Client: My target is a sulfate transporter from Virgisporangium, possibly just one domain of it. The site is a mostly helical surface, flanked by loops, that mixes hydrophobic and polar side chains.

The target sequence is MKALQSTVDGELTIVTVAAQNQRLQALLTGDAAVSVDLSGVTEVDTAGLQVLLLAVREAERVGVPLQFHSPSAPVRAVLDLTGLTDEVCSPEMSQA

The starting design, a 72-residue minibinder, is SRSIEELLDELIEMLETGEFSEEEAAELFKEINEKAGDKINFYAPELDLDLENFREVQAELAKIIKRIVENQ

The predicted pose of the binder on its target:
Amino acid sequence: MKALQSTVDGELTIVTVAAQNQRLQALLTGDAAVSVDLSGVTEVDTAGLQVLLLAVREAERVGVPLQFHSPSAPVRAVLDLTGLTDEVCSPEMSQA
Amino acid sequence: SRSIEELLDELIEMLETGEFSEEEAAELFKEINEKAGDKINFYAPELDLDLENFREVQAELAKIIKRIVENQ
Repeated sequence: MKALQSTVDGELTIVTVAAQNQRLQALLTGDAAVSVDLSGVTEVDTAGLQVLLLAVREAERVGVPLQFHSPSAPVRAVLDLTGLTDEVCSPEMSQA
Repeated sequence: SRSIEELLDELIEMLETGEFSEEEAAELFKEINEKAGDKINFYAPELDLDLENFREVQAELAKIIKRIVENQ
């Protein structure tokens, strides 16, 4: 079976982050690789960035390949500002 | 009142040592979020400080944000 495809749409901010975190963490409890499209994110703050980082770190801990891709302009801006683009949106989570 | 940099220093120390009460952590997060306006928001209304990944991510992000604030 192939990677789970998911999206984050709308706000990824302090207002929404609890629900968004719970959903992302749930994707990491299975064995499948996870691919998450960020092109629909309309707004993001540092709380949203926390959620993305938590997903990356949990995926590493449990050995689930995780790829965030297609970051929207707001997401790219916060990743550029923090220097976390490569950590969050690794250019490769290709199947080995 | 303390500056955002001083608050971030305290947060980093709290998260790295683990020596704090939940009340202390919650007040610090609230104060940081209020002082930073809408640009720096830490989500932790019921902070789950016993999760190792959560504490590590929070400390790492706080250090990054502190560096950004210091460069202004």

Consultant: Everything I say about structures and binding is computed, not measured. The binder meets the site with a long loop and its third helix. Swaps always refer to the binder, and each trial is compared with the working design, the best so far.

Client: The first trial is L49V. Loop residue Leu49 has no lasting contact with the target. Does the swap reduce affinity?

Consultant: No, it raises predicted affinity, so Val49 is carried forward. It packs against target Gln25 and Leu54, while binder Leu47 reaches target Asn21 and binder Asp50 forms a salt bridge with target Arg61. The shorter side chain probably lets the loop settle closer.

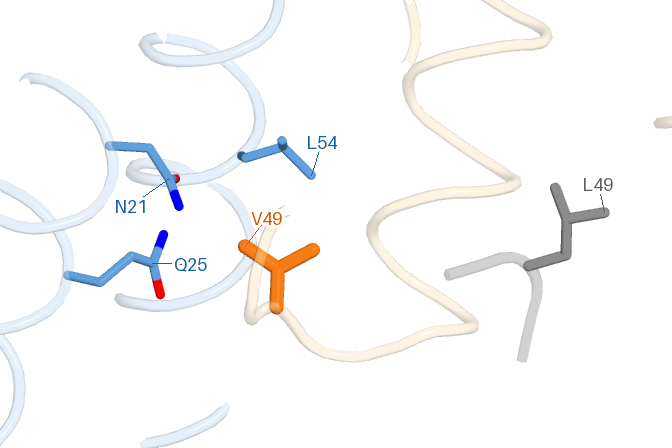
L49V near target Asn21, Gln25 and Leu54, with the old side chain gray, the new one orange and the target's residues blue. Throughout, dashed lines are the polar contacts of just the one model drawn; some don't hold up in repeat predictions, and the text doesn't count them.

Client: Imagine a version with N41R, A44L, E56T and Q58M. In the loop, Asn41 touches target Ile14 and hydrogen-bonds to Asp45, Thr46 and Ala47, while Ala44 is free. On helix 3, Glu56 pairs with target Arg57 and Gln58 hydrogen-bonds to target Gln50. How would affinity compare?

Consultant: Predicted affinity is roughly unchanged, and the working design stays. Arg41 keeps the backbone bonds but loses the one to target Asp45, and Leu44 finds no partner. Thr56 hydrogen-bonds to target Arg57, and Met58 packs on target Gln50. Gains and losses may cancel.

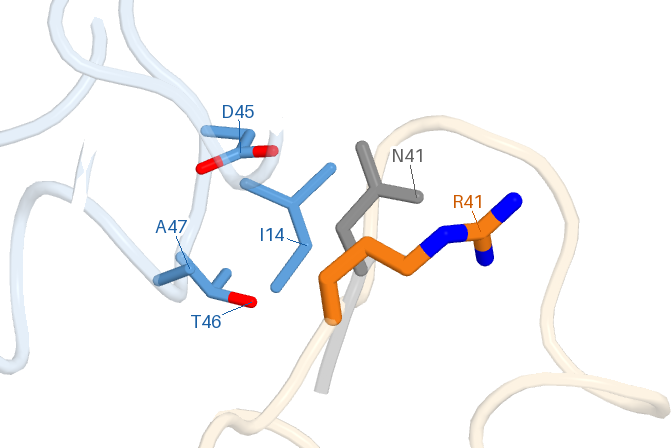
N41R beside target Ile14, Asp45, Thr46 and Ala47.

Client: Take N41K, Y43G, E46L and Q58M. Asn41 and Gln58 sit as before. In the loop, Tyr43 rests on target Ile14 with its backbone bonded to Gln50, and Glu46 has no steady partner. Do these weaken the interaction?

Consultant: No, the modelled interaction tightens, and all four are kept. Lys41 retains the backbone bonds and lies against target Ile14 and Asp45. Gly43 keeps its bond to target Gln50, which needs no side chain. Leu46 packs on target Asn21 and Met58 on target Gln50. The added nonpolar packing may help, though no swap can be credited alone.

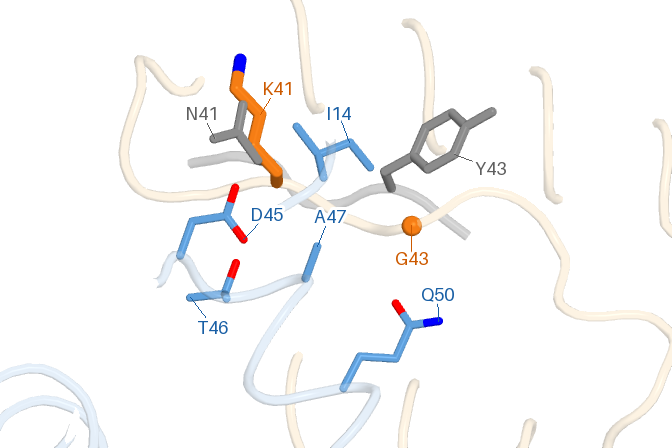
N41K and Y43G with target Ile14, Asp45, Thr46, Ala47 and Gln50.

Client: Loop residues Ile40 and Phe42 only graze the target, while Leu61 on helix 3 packs against target Leu49, Gln50 and Leu53. If I40V, F42R and L61F were the only differences, would binding remain the same?

Consultant: No, predicted binding drops sharply, with no reliable placement of the binder, so none is kept. A rigid ring may not fit where Leu61 sits, but the loop swaps could also be responsible.

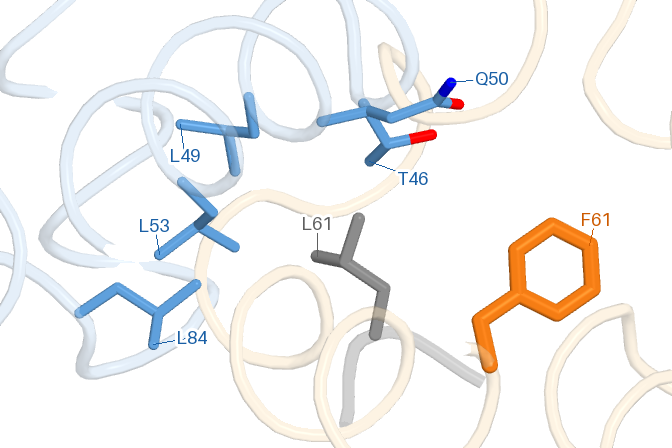
L61F overlaid on the earlier pose, among target Thr46, Leu49, Gln50, Leu53 and Leu84.

Client: Ile65, on helix 3, brushes target Thr46. Does binding rise after I65L?

Consultant: No, it is predicted to fall, and Ile65 stays. Leu65 packs on target Thr46, and binder Leu47 gains a backbone bond to target Asn21, so the contacts don't explain the loss.

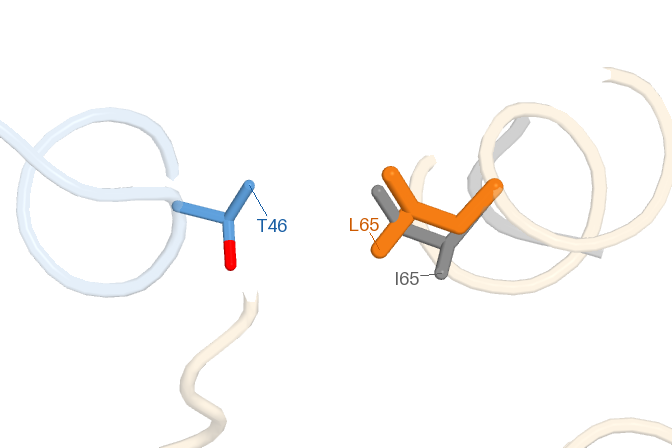
I65L next to target Thr46.

Client: In the loop, Asp38 just reaches target Asp45, and Leu47 now has no steady contact. Do D38K and L47E reduce affinity?

Consultant: No, they raise the computed affinity, and both join the working design. Lys38 lightly touches target Glu43 and Asp45, while Glu47 holds no lasting contact. A positive charge plausibly suits that acidic target loop better than a negative one, although the two swaps aren't separated.

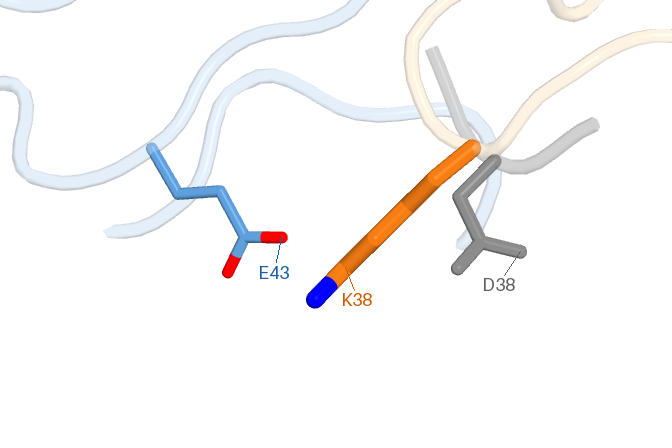
D38K near target Glu43.

Client: Imagine K39D with V57N. Loop residue Lys39 hydrogen-bonds to the backbone of target Val44 and Thr46. Val57, on helix 3, packs against target Gln50, Leu53 and Leu54. How would affinity compare?

Consultant: Expected affinity is far lower, with no convincing bound arrangement, and both are dropped. Asp39 would bring negative charge toward the acidic loop, and Asn57 would press a polar amide against leucines. Either could be costly.

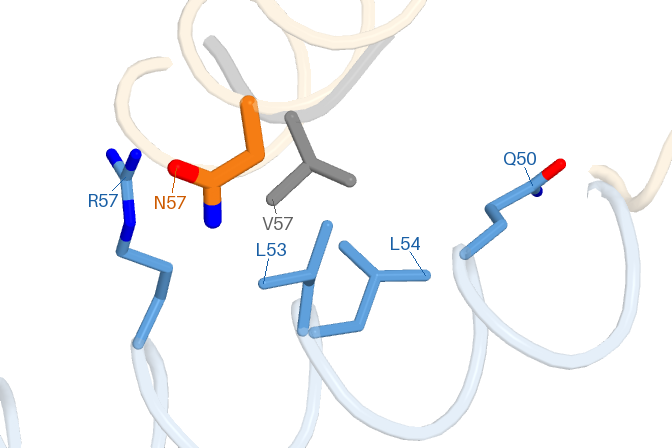
V57N overlaid on the earlier pose, by target Gln50, Leu53, Leu54 and Arg57.

Client: Gly43 bonds through its backbone to target Gln50, and its loop neighbor Pro45 packs on target Asn21 and Gln50. Phe54, on helix 3, skims target Gln50 and Leu54. Do G43M, P45R and F54V weaken the interaction?

Consultant: Yes, the predicted interaction weakens greatly and no dependable complex emerges, so the working design stands. Replacing glycine and proline with long side chains may distort the loop, and losing the Phe54 ring may add to that.

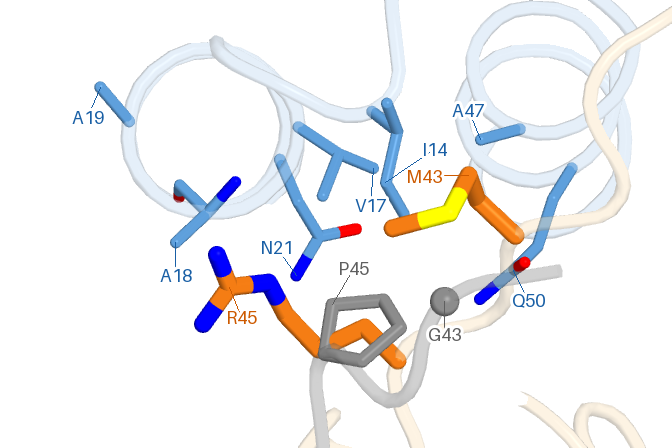
G43M and P45R overlaid on the earlier pose, near target Val17, Ala18, Asn21 and Gln50.

Client: Asp50, in the loop, has its salt bridge to target Arg61, and binder Leu61 lies against target Leu49, Gln50 and Leu53. With only D50E and L61Y, would binding stay the same?

Consultant: No, it decreases steeply in the prediction, leaving no trustworthy pose, and neither is kept. Glutamate preserves the charge, so I suspect the tyrosine, a second aromatic at binder position 61, though it isn't tested alone.

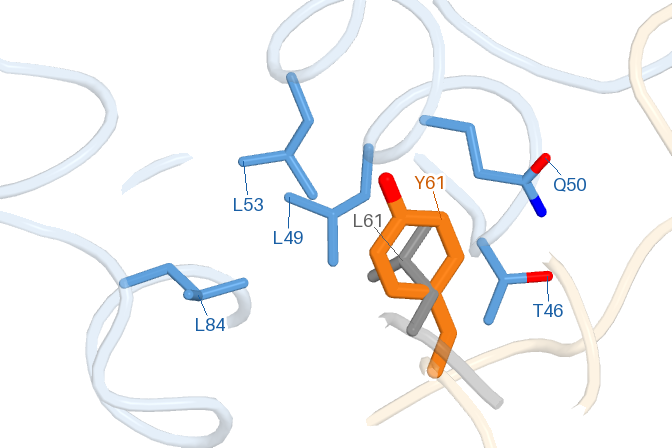
L61Y among target Thr46, Leu49, Gln50, Leu53 and Leu84.

Client: Consider N33F, K41Y, F42M and D48Q. Asn33, on helix 2, and Phe42 graze target Ile14, and Asp48 grazes target Gln22 and Gln25. Lys41 packs on target Ile14 and Asp45, with backbone bonds to Thr46 and Ala47. Does binding rise?

Consultant: No, predicted binding falls a long way, and the binder finds no clear position. All four are discarded. Tyrosine might crowd the backbone bonds at binder position 41, but the cause is unresolved.

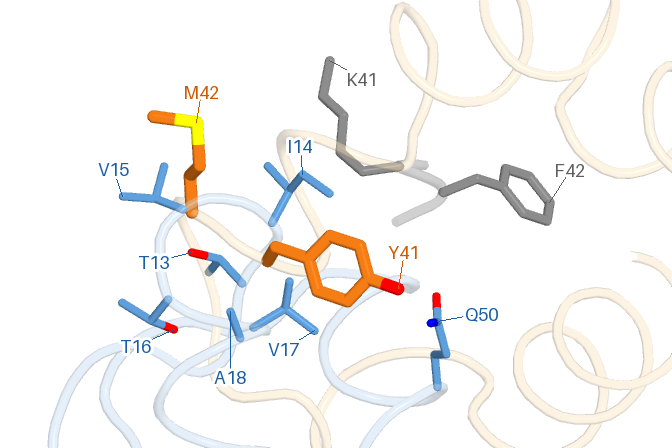
K41Y and F42M overlaid on the earlier pose, near target Ile14, Val17, Ala18 and Gln50.

Client: Asp50 and Leu61 sit as before. On helix 3, Asn53 touches target Arg57 and hydrogen-bonds to Glu58, while Glu60 pairs with target Arg57, close to the like-charged Glu87. Do D50W, N53G, E60H and L61Y reduce affinity?

Consultant: Yes, modelled affinity is greatly reduced, with no credible complex, so nothing carries over. The set removes the acidic partners of two target arginines, puts a flexible glycine in a helix and again places a ring at binder position 61. Any of these could contribute.

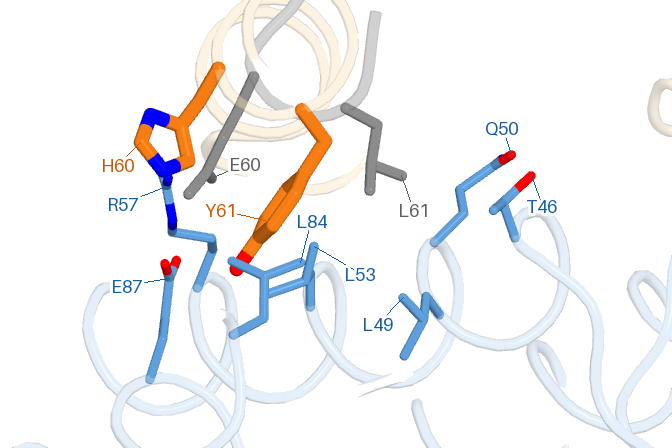
L61Y and E60H overlaid on the earlier pose, with target Gln50, Leu53, Arg57 and Glu87.

Client: Imagine N53F, V57K and R67F, all on helix 3. Asn53 bonds to target Glu58, Val57 lies on target Leu53 and Leu54, and Arg67 has no steady contact. How would affinity compare?

Consultant: It is predicted to be much lower, without a settled pose, and the working design stays. Lys57 would put a charge against leucines and near target Arg57. As with asparagine, that suggests the spot prefers a nonpolar residue, though other swaps accompany both.

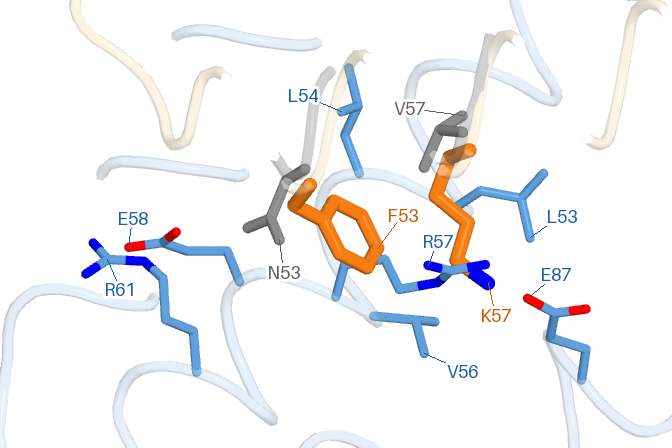
N53F and V57K overlaid on the earlier pose, facing target Leu53, Leu54, Arg57 and Glu58.

Client: Lys39 hydrogen-bonds to the backbone of target Val44 and Thr46. Does K39L alone weaken the interaction?

Consultant: Yes, it weakens the computed interaction severely and is set aside. Leu39 loses both bonds and only brushes target Leu81. Farther along, binder Val49 leaves target Gln25 and binder Asp50 stops packing on target Arg61, suggesting that this loop shifts as a whole.

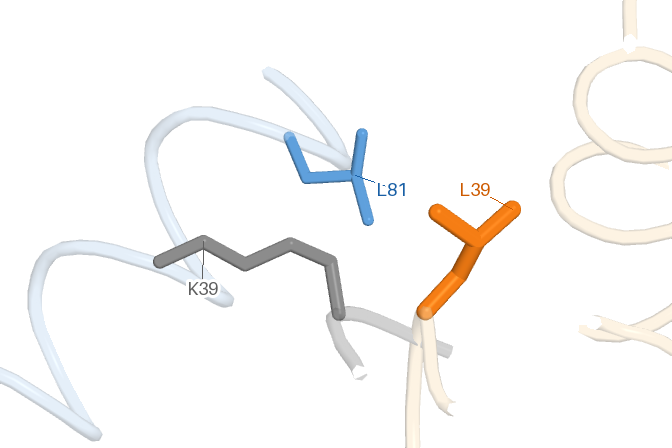
K39L near target Leu81, with the old binder overlaid on the new pose.

Client: Lys39 has those same bonds, Asp48 grazes target Gln22 and Gln25, and Asp50 pairs with target Arg61. If K39L, D48P and D50P were the only differences, would binding remain the same?

Consultant: No, predicted binding increases, and all three enter the working design. Leu39 keeps the backbone bond to target Thr46, Pro48 packs on target Gln25, and Pro50 has no steady partner. Binder Leu46, Val49 and Phe54 gain packing on target Val17, Leu54 and Gln50 respectively, although binder Gly43 and Asn53 lose their hydrogen bonds. Since K39L fares badly alone, the proline pair makes the difference, perhaps by stiffening the loop in a shape that fits.

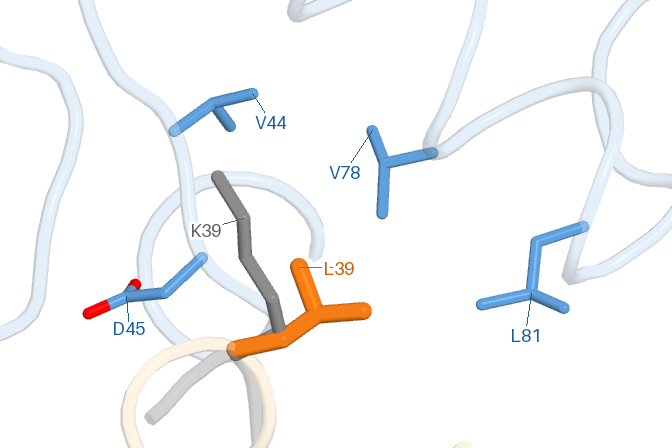
K39L with target Val44, Asp45, Val78 and Leu81.

Client: Phe42 now grazes target Ile14, Asn53 skims target Leu54, Glu58 and Arg61, and Phe54 packs on target Gln50. Does binding rise after F42I, N53T and F54M?

Consultant: No, it falls heavily in the prediction, and none is kept. Ile42 and Thr53 make only glancing contacts. Met54 packs on target Leu54 instead of Gln50, and binder Met58 also leaves target Gln50. Disturbed packing there may outweigh binder Leu39's new contacts with target Val78 and Leu81.

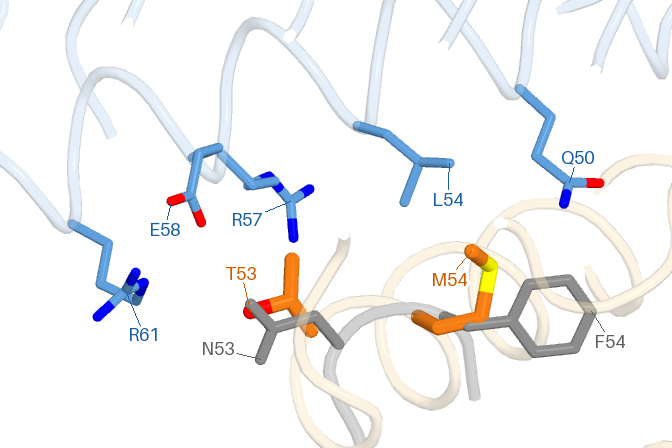
N53T and F54M with target Gln50, Leu54, Arg57, Glu58 and Arg61.

Client: With Phe42 again by target Ile14 and Phe54 on target Gln50, do just F42I and F54M reduce affinity?

Consultant: Yes, expected affinity is again much reduced, so the pair is dropped, and the loss doesn't require N53T. Ile42 makes only light contact, Met54 moves to target Leu54, and Met58 again leaves target Gln50, pointing to the same disturbance.

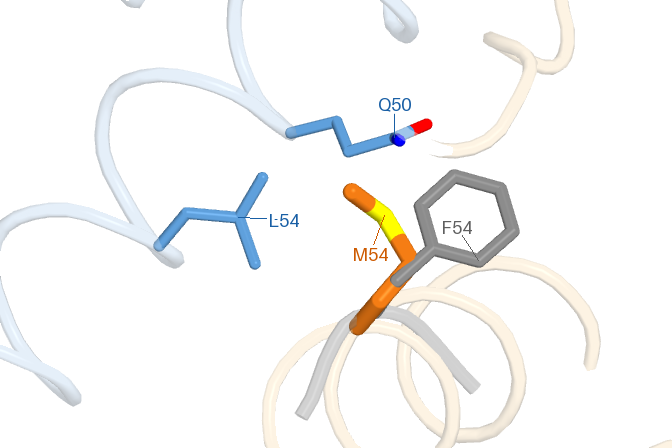
F54M beside target Gln50 and Leu54.

Client: Imagine N53T, F54M and A59L. Asn53 skims the target, Phe54 rests on target Gln50, and Ala59, also on helix 3, makes no steady contact. How would affinity compare?

Consultant: Predicted affinity is lower, though less drastically, and the working design stays. Thr53 makes slight contact and Leu59 none that lasts. Met54 reaches both target Gln50 and Leu54, yet Met58 loses target Gln50 once more. F54M is common to these three losses, so a flexible chain may brace this region less well than the ring.

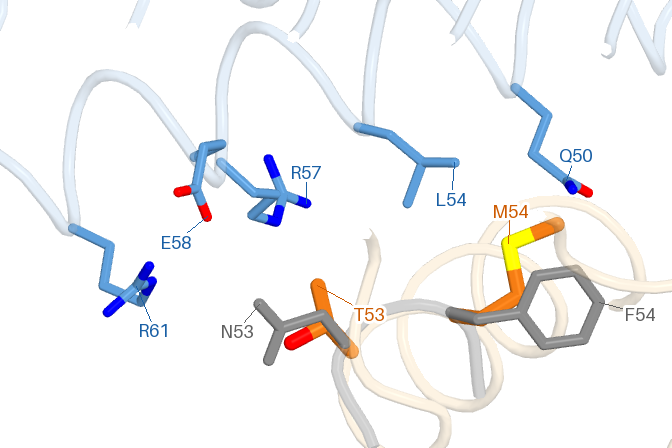
F54M and N53T with target Gln50, Leu54, Arg57, Glu58 and Arg61.

Client: Phe42 and Asn53 touch the target lightly, and Pro45 now has no steady contact. Do F42I, P45N and N53T weaken the interaction?

Consultant: No, the modelled interaction is essentially unaffected, and the working design is retained. Ile42 and Thr53 remain marginal, and Asn45 finds no partner. This strengthens the case against F54M. However, Phe54 loses its packing on target Gln50 here, so that contact alone can't explain the ring's value.

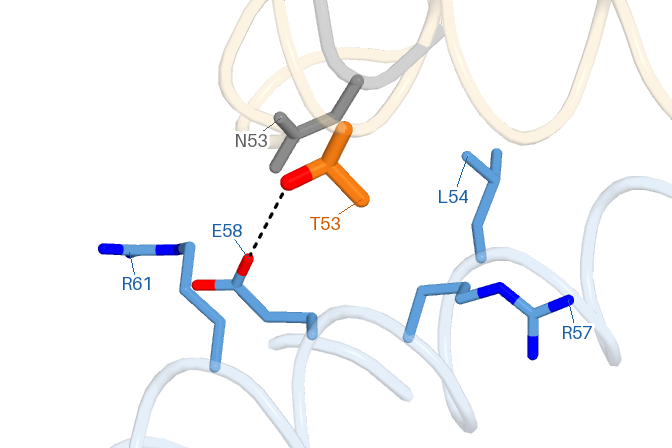
N53T near target Leu54, Arg57, Glu58 and Arg61.

Client: Arg2, at the binder's N-terminus, has no lasting target contact, and Ile65 now packs on target Thr46. With only R2M and I65L, would binding stay the same?

Consultant: No, predicted binding decreases sharply, and both are rejected. Met2 stays unengaged, Leu65 still packs on target Thr46, and binder Phe54 leaves target Gln50. Those contacts hardly explain so large a drop, but I65L also loses alone, suggesting that isoleucine's shape fits better.

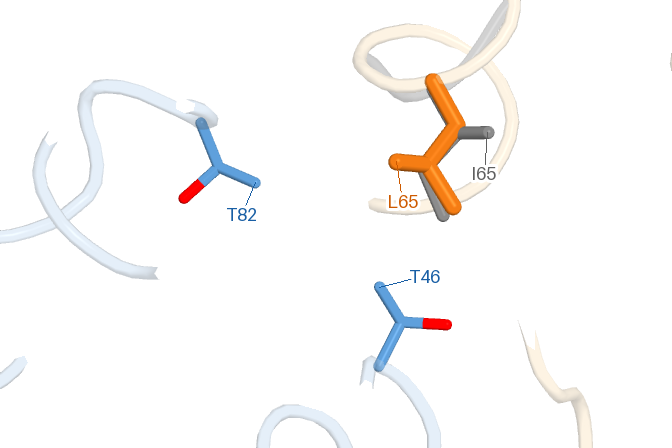
I65L near target Thr46 and Thr82.

Client: Which design comes out best overall?

Consultant: The one carrying D38K, K39L, N41K, Y43G, E46L, L47E, D48P, L49V, D50P and Q58M. It is predicted to bind far better than the start, with a confidently modelled interface.

Its sequence is SRSIEELLDELIEMLETGEFSEEEAAELFKEINEKAGKLIKFGAPLEPVPLENFREVMAELAKIIKRIVENQ

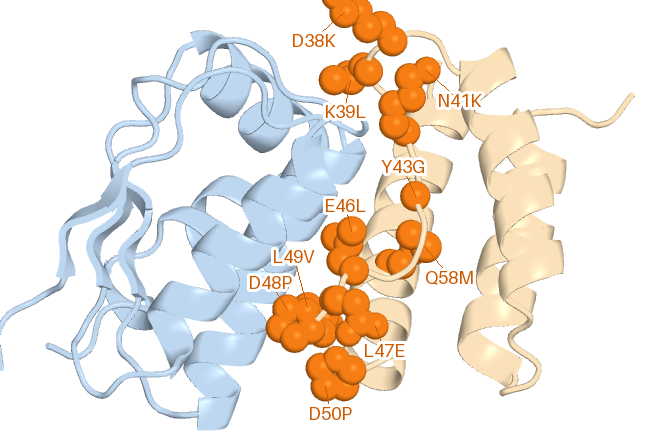
The final complex, with the target pale blue, the binder pale orange and the side chains that differ from the start as orange spheres.

Client: So what does this target want from a binder?

Consultant: The predictions favor a loop whose backbone, at binder positions 39 and 41, bonds to target Thr46 and Ala47, with Lys38 forming a salt bridge to target Glu43. Farther along, they favor nonpolar residues: Leu46 on target Val17 and Asn21, Pro48 on target Gln25, and compact Val49 on target Gln25 and Leu54.

On helix 3, they favor Phe54 and Met58 around target Gln50, Val57 on target Leu53 and Leu54, and Leu61 and Ile65 against target Thr46. Binder Glu60 pairs with target Arg57. Binder Ile64 and Ile68, never varied, cover target Leu81, Thr82 and Leu84.

In the binder, the predictions argue against leucine at 65, and against leucine at 39 without the prolines at 48 and 50. Less certainly, because these come only with other swaps, they argue against methionine at 54, polar or charged residues at 57 and aromatic rings at 61.